Q: The starting design is a nanobody against a putative RNase H-like HicB family nuclease from bacteria.

Target sequence: MRKHKFKVILEQDENDGGYTVTVPALPGCITEGDTIQEALENAQEAIRGYLEALQIQGRPLPEKDIQLFYGEVEVSL

Starting nanobody: QVQLVESGGGLVQPGGSLRLSCAASGFTFSKKMMTWVRQAPGKGPEWIATILRNGEKYYDDSTKGRFTISRDNAKNTLYLQMTSLKPEDTALYYCAKARYLFPELGRASIAYRGPGTQVTVSS

Structure prediction before any mutation:
Amino acid sequence: MRKHKFKVILEQDENDGGYTVTVPALPGCITEGDTIQEALENAQEAIRGYLEALQIQGRPLPEKDIQLFYGEVEVSL
Amino acid sequence: QVQLVESGGGLVQPGGSLRLSCAASGFTFSKKMMTWVRQAPGKGPEWIATILRNGEKYYDDSTKGRFTISRDNAKNTLYLQMTSLKPEDTALYYCAKARYLFPELGRASIAYRGPGTQVTVSS
Repeated sequence: MRKHKFKVILEQDENDGGYTVTVPALPGCITEGDTIQEALENAQEAIRGYLEALQIQGRPLPEKDIQLFYGEVEVSL
Repeated sequence: QVQLVESGGGLVQPGGSLRLSCAASGFTFSKKMMTWVRQAPGKGPEWIATILRNGEKYYDDSTKGRFTISRDNAKNTLYLQMTSLKPEDTALYYCAKARYLFPELGRASIAYRGPGTQVTVSS
């Protein structure tokens, strides 16, 4: 079995402290978790389910992950 | 114990409207992504709509524009407002806590679901 790594984005809800998870390389792959650890575990399950769905549909799996960069810019209003 | 109880189904004429409700208990409702799924006789489950913990909403294309998902976190209640109902909307409708959602694939993975409420659209 080849292992595939995927970058995930966890967006924290300020009010409830939980996380919504998206996967940049897999458009529309969405899950959640109450902690960072749970969100990452749920992301692994969601990614596996997404890839299995693509295989069932006969669609190609992504060959490479996406490069992501984080940046900050300051603006005056 | 997790409990989801749907209500508001019934017999309605084509073009009619119904509002389904789902009362939730046994978990922190406001922190969960919640989903409506339906199953017509002789067919597999069909994802309809999901609302995320942050209020963002996703709909299947077949019901987009006719159905509206909403939640009331103070009442632990999920809603589905259905309008312009058609005979092909006849199904058992159940609410569920989704484990994950793939809107572009029209799929949601279900962690828990209720027993459902029947909607029948017929003349």

How does it sit on the target?

A: The structures and the effects on binding described here are all computed, not measured. The nanobody's CDR3 forms backbone hydrogen bonds with a target strand, R99 to target T31 and L101 to target I30. Its Y100, F102 and L105 lie against a target helix, while P103 and E104 meet the loop before the strand. From CDR2, L52 and Y58 rest on target I30, and R53 forms salt bridges with target D16 and D34. In CDR1, K31, K32 and M33 meet target D16, D34 and E32, respectively.

Q: What does mutating the nanobody from R to I at position 107 do?

A: It is predicted to improve binding, and this variant becomes the best design so far. The CDR3 arginine only grazes target A53. Isoleucine brushes both A53 and Q57, and binder L105 gains contact with target R59. An uncharged side chain may suit this part of the helix, though such light contacts leave the reason uncertain.

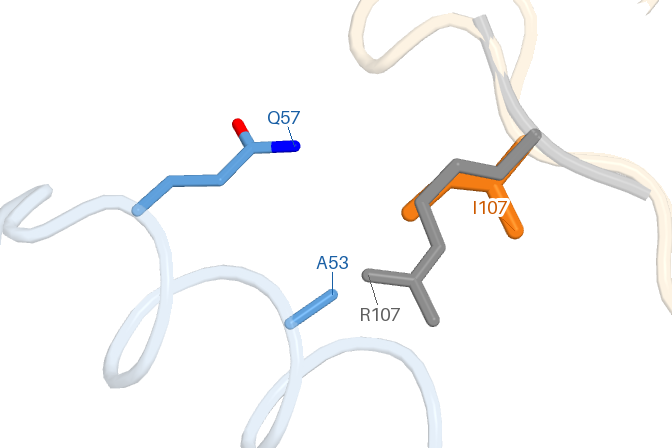
R to I at position 107, with the old side chain gray, the new one orange and target A53 and Q57 blue. Here and below, any dashes link polar atoms that lie close in one sampled model; a bond that most other predictions lack is treated as absent in the text.

Q: What about L to N at position 101?

A: Binding is predicted to weaken sharply, so leucine stays. Asparagine keeps the backbone hydrogen bond to target I30 but loses leucine's packing against it. A polar amide is probably a poor partner for that hydrophobic side chain, and a new salt bridge from binder R53 to target D13 does not compensate.

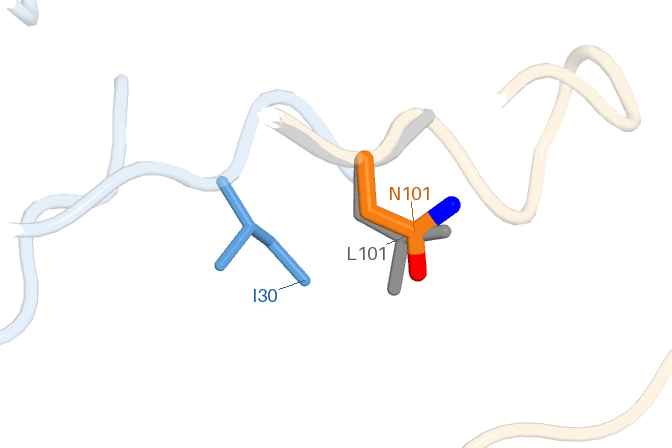
L to N at position 101, beside target I30.

Q: And Y to L at position 58 with R to F at position 99?

A: The pair is expected to reduce affinity and is dropped. Leucine scarcely reaches target I30, where tyrosine rests, and binder L52 loses its contact there too. Phenylalanine keeps the backbone bond to target T31 and leans on N42 and E45. Thinner cover over I30 may be the cost, but neither mutation is isolated.

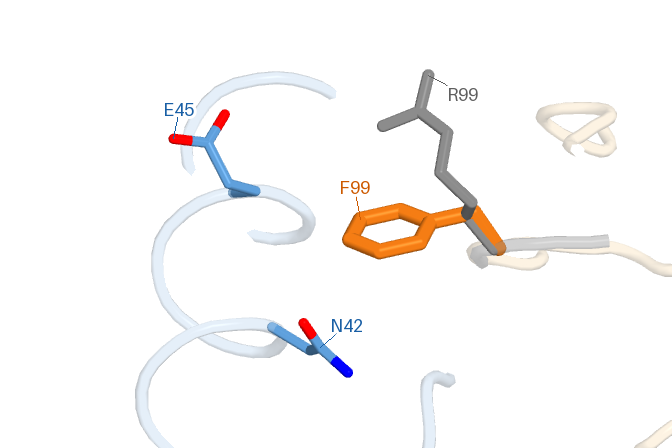
R to F at position 99, with target N42 and E45.

Q: How do K to R at position 31 and F to L at position 102 fare together?

A: They are predicted to impair binding severely, and neither is kept. Arginine retains lysine's contact with target D16 and adds a hydrogen bond to its backbone. Phenylalanine spans target C29, A46, G49 and Y50, whereas leucine holds only C29 and Y50. That lost helix contact is the likelier cause, although this variant cannot separate the mutations.

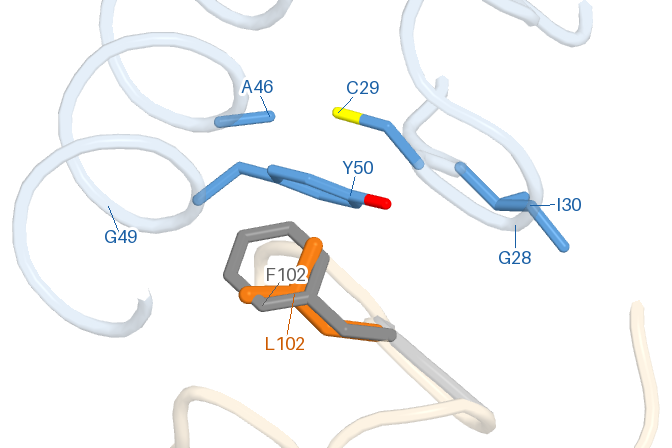
F to L at position 102, among target C29, A46, G49 and Y50.

Q: What happens with R to S at position 99?

A: Predicted binding is about the same, and arginine remains. Serine makes the same backbone hydrogen bond to target T31, which may be why a much smaller side chain is tolerated. Binder Y100 loses contact with target T31 and E45 at no evident cost.

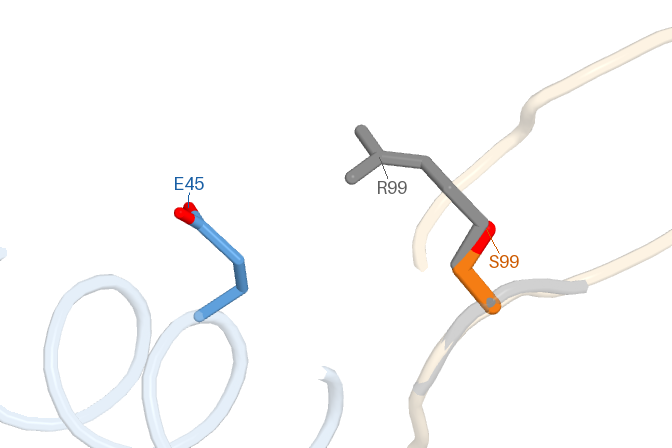
R to S at position 99, near target E45.

Q: And L to I at position 105?

A: This mutation is predicted to weaken binding and is set aside. Leucine lies against target Y50, L54 and R59, but isoleucine keeps only Y50. The two are equally large, so shape probably matters: branching next to the backbone seems to limit the reach along the helix.

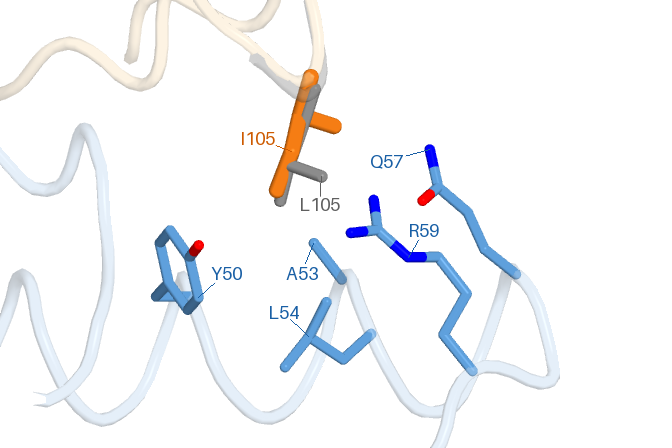
L to I at position 105, with target Y50, L54 and R59.

Q: What comes of K to Y at position 31 plus A to V at position 108?

A: Together they are expected to enhance affinity, and both join I107 in the best design so far. Tyrosine touches target N15 as well as D16, which lysine already meets. CDR3 position 108 has no lasting target contact with either side chain. Elsewhere, binder R53 and K97 gain salt bridges to target E32, while binder L101 and L105 lose packing against target I30 and R59, respectively. The new charge pairs may drive the gain, but neither mutation can take the credit alone.

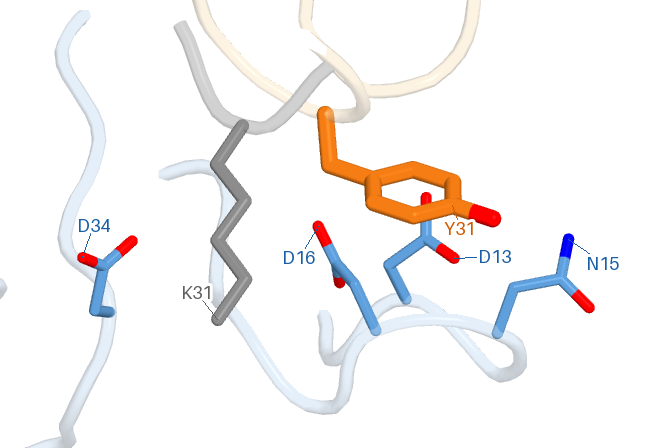
K to Y at position 31, near target N15 and D16.

Q: How about Y to F at position 58 with L to Q at position 101?

A: Binding is predicted to be greatly impaired, so the pair is rejected. Phenylalanine rests on target I30 as tyrosine does, and glutamine preserves leucine's backbone bond to it, so the contacts do not explain the drop. It does echo the result with asparagine, another polar amide at position 101.

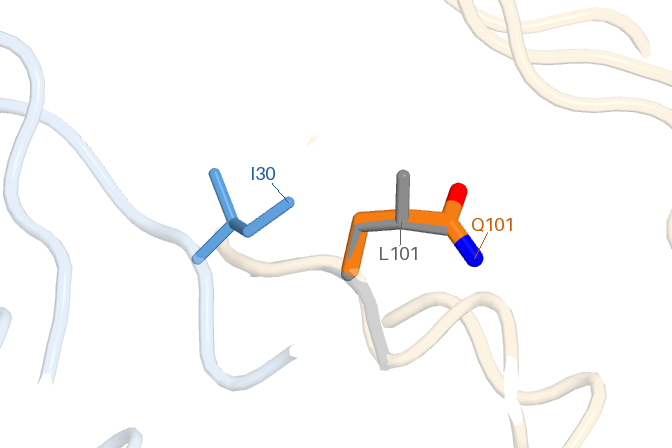
L to Q at position 101, beside target I30.

Q: What does F to L at position 102 do alone?

A: It is expected to reduce affinity greatly, and phenylalanine stays. Contact with target A46 and G49 again disappears, and binder L105 slips off target L54. Those small helix residues probably leave a hollow that a broad ring fills better than leucine. This mutation could therefore account for the earlier loss when it is paired with arginine at position 31.

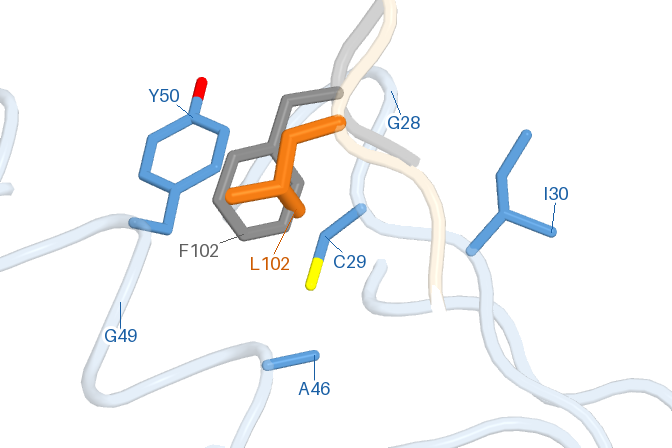
F to L at position 102, with target C29, A46, G49 and Y50.

Q: And Y to F at position 58 by itself?

A: Expected affinity is essentially unchanged, and tyrosine is retained. Either ring sits against target I30, so the hydroxyl appears dispensable. That points to glutamine at position 101 as the damaging mutation in the earlier pair.

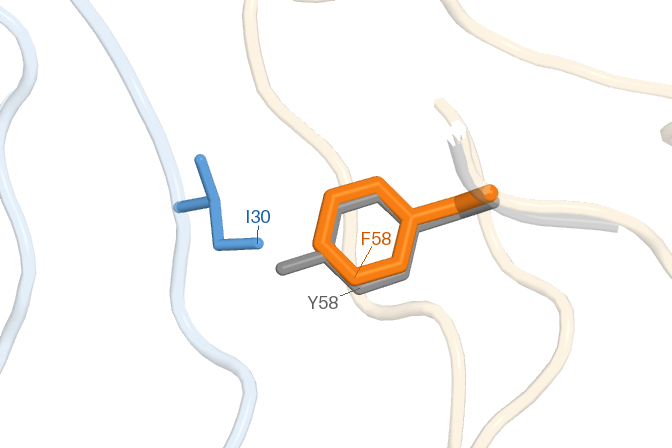
Y to F at position 58, beside target I30.

Q: What about Y to A at position 58 with L to V at position 105?

A: This variant is predicted to weaken binding drastically and goes no further. Alanine loses the ring's hold on target I30, while valine gives up target Y50 and L54 and merely skims Q57. Binder R53 also loses its hydrogen bond to target G33, and binder F102 its contact with target A46. Shrinking both side chains seems to loosen the wider interface, though their shares are unknown.

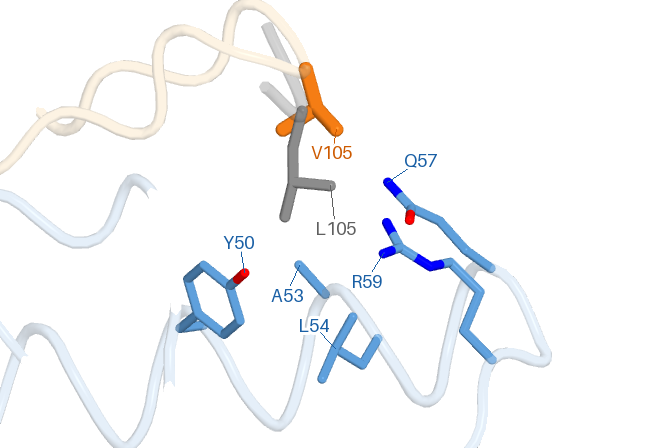
L to V at position 105, with target Y50, L54 and Q57.

Q: How does P to S at position 103 fare?

A: Serine is predicted to strengthen binding and is carried into the best design so far. Proline rests against target G28 and I30, whereas serine forms a backbone-to-backbone hydrogen bond with G28. Binder L101 also regains its packing against target I30. Proline has no backbone NH to donate, so replacing it plausibly lets CDR3 extend its pairing with the target backbone.

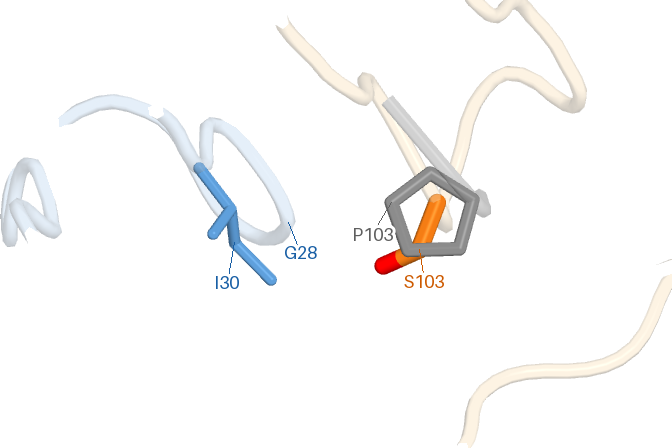
P to S at position 103, with target G28 and I30.

Q: And N to H at position 54 with Y to L at position 100?

A: The combination is predicted to impair binding, so neither is adopted. In CDR2, position 54 trades a faint contact with target D13 for one with T20. Leucine keeps tyrosine's contact with target A46 but loses T31, and binder R53 loses its bonds to target G33 and D34. Either loss could matter, and neither mutation is tested alone.

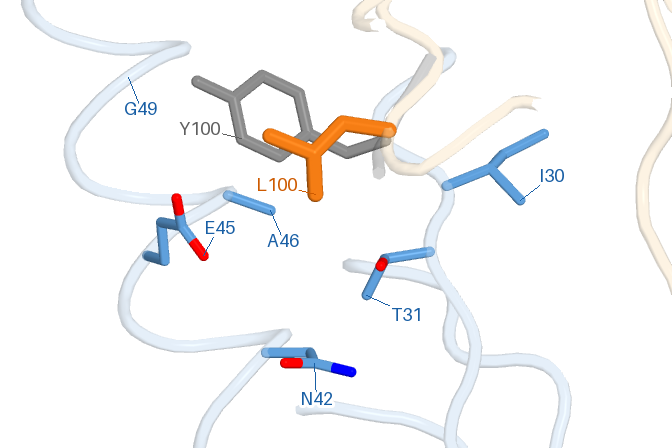
Y to L at position 100, near target T31, E45 and A46.

Q: What does I to P at position 107 do?

A: Affinity is expected to be much reduced, and isoleucine stays. Proline loses only a light touch on target A53 and still brushes Q57, while binder R53 loses its salt bridge to target E32. The local change seems too small for the effect, so proline's rigid backbone may be straining CDR3.

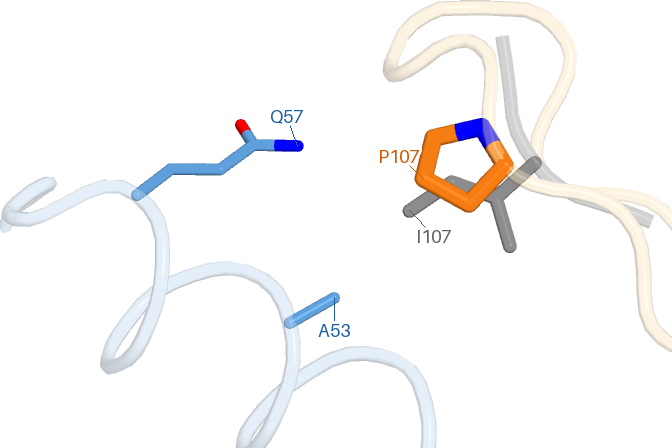
I to P at position 107, with target A53 and Q57.

Q: What about Y to H at position 31?

A: It leaves predicted binding about level, so tyrosine remains. Histidine keeps the contact with target D16 and adds a hydrogen bond to D34, and binder M33 gains contact with target I30 and T31. Why these additions bring no benefit is unclear.

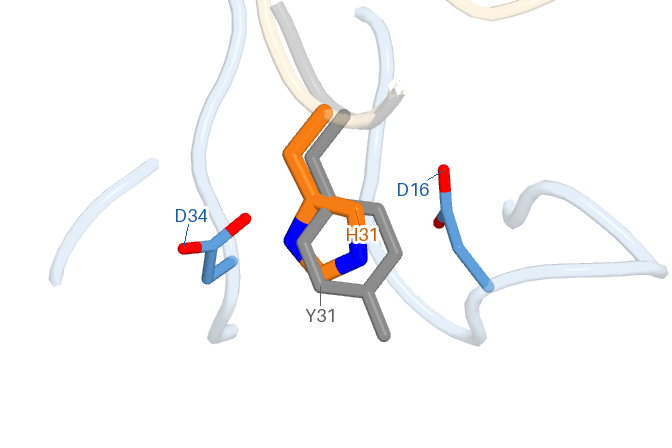
Y to H at position 31, with target D16 and D34.

Q: And L to M at position 105?

A: No real change in affinity is expected, and leucine is kept. Methionine preserves the contacts with target Y50 and L54 and adds A53, while binder R99 loses a salt bridge to target E45. Its flexible hydrophobic chain apparently supplies the reach that isoleucine and valine lack.

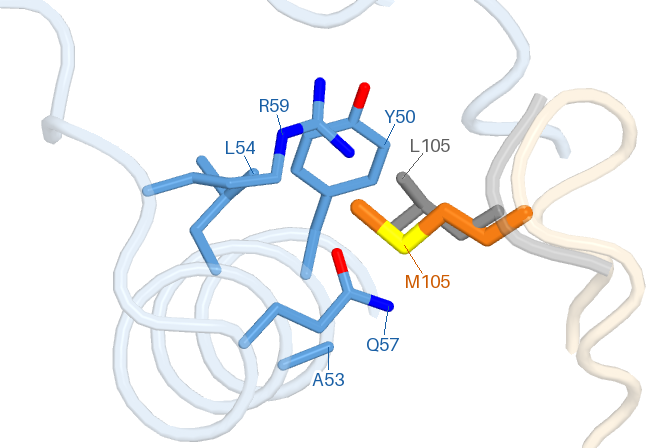
L to M at position 105, with target Y50, A53 and L54.

Q: Which design comes out best overall?

A: It is the variant carrying K to Y at position 31, P to S at position 103, R to I at position 107 and A to V at position 108. Together these are predicted to improve binding greatly over the start, and the interface is modelled with confidence.

Final nanobody: QVQLVESGGGLVQPGGSLRLSCAASGFTFSYKMMTWVRQAPGKGPEWIATILRNGEKYYDDSTKGRFTISRDNAKNTLYLQMTSLKPEDTALYYCAKARYLFSELGIVSIAYRGPGTQVTVSS

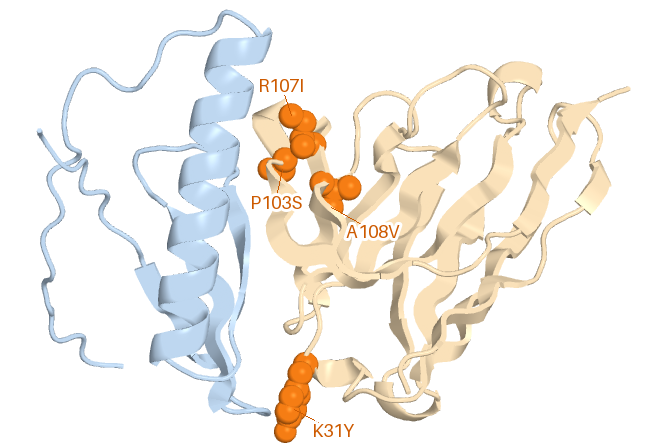
The whole final complex, with the target pale blue, the binder pale orange and the side chains that differ from the start as orange spheres.

Q: What does this target want from a binder?

A: The predictions favor a CDR3 that bonds to the target's backbone and covers the neighboring helix. Binder positions 99, 101 and 103 supply the backbone bonds, with serine preferred to proline at 103. Target I30 is best met by leucine at 101 and probably an aromatic ring at 58. The helix favors phenylalanine at 102, leucine or methionine at 105, isoleucine at 107 and possibly tyrosine at 100. The target's acidic D16, E32 and D34 are matched by positive charges from binder K32, R53 and K97, though no variant tests those directly.

Binder positions 31 and 99 allow some variety. The predictions argue against polar amides at 101, a smaller aliphatic side chain at 102, branching next to the backbone at 105 and proline at 107.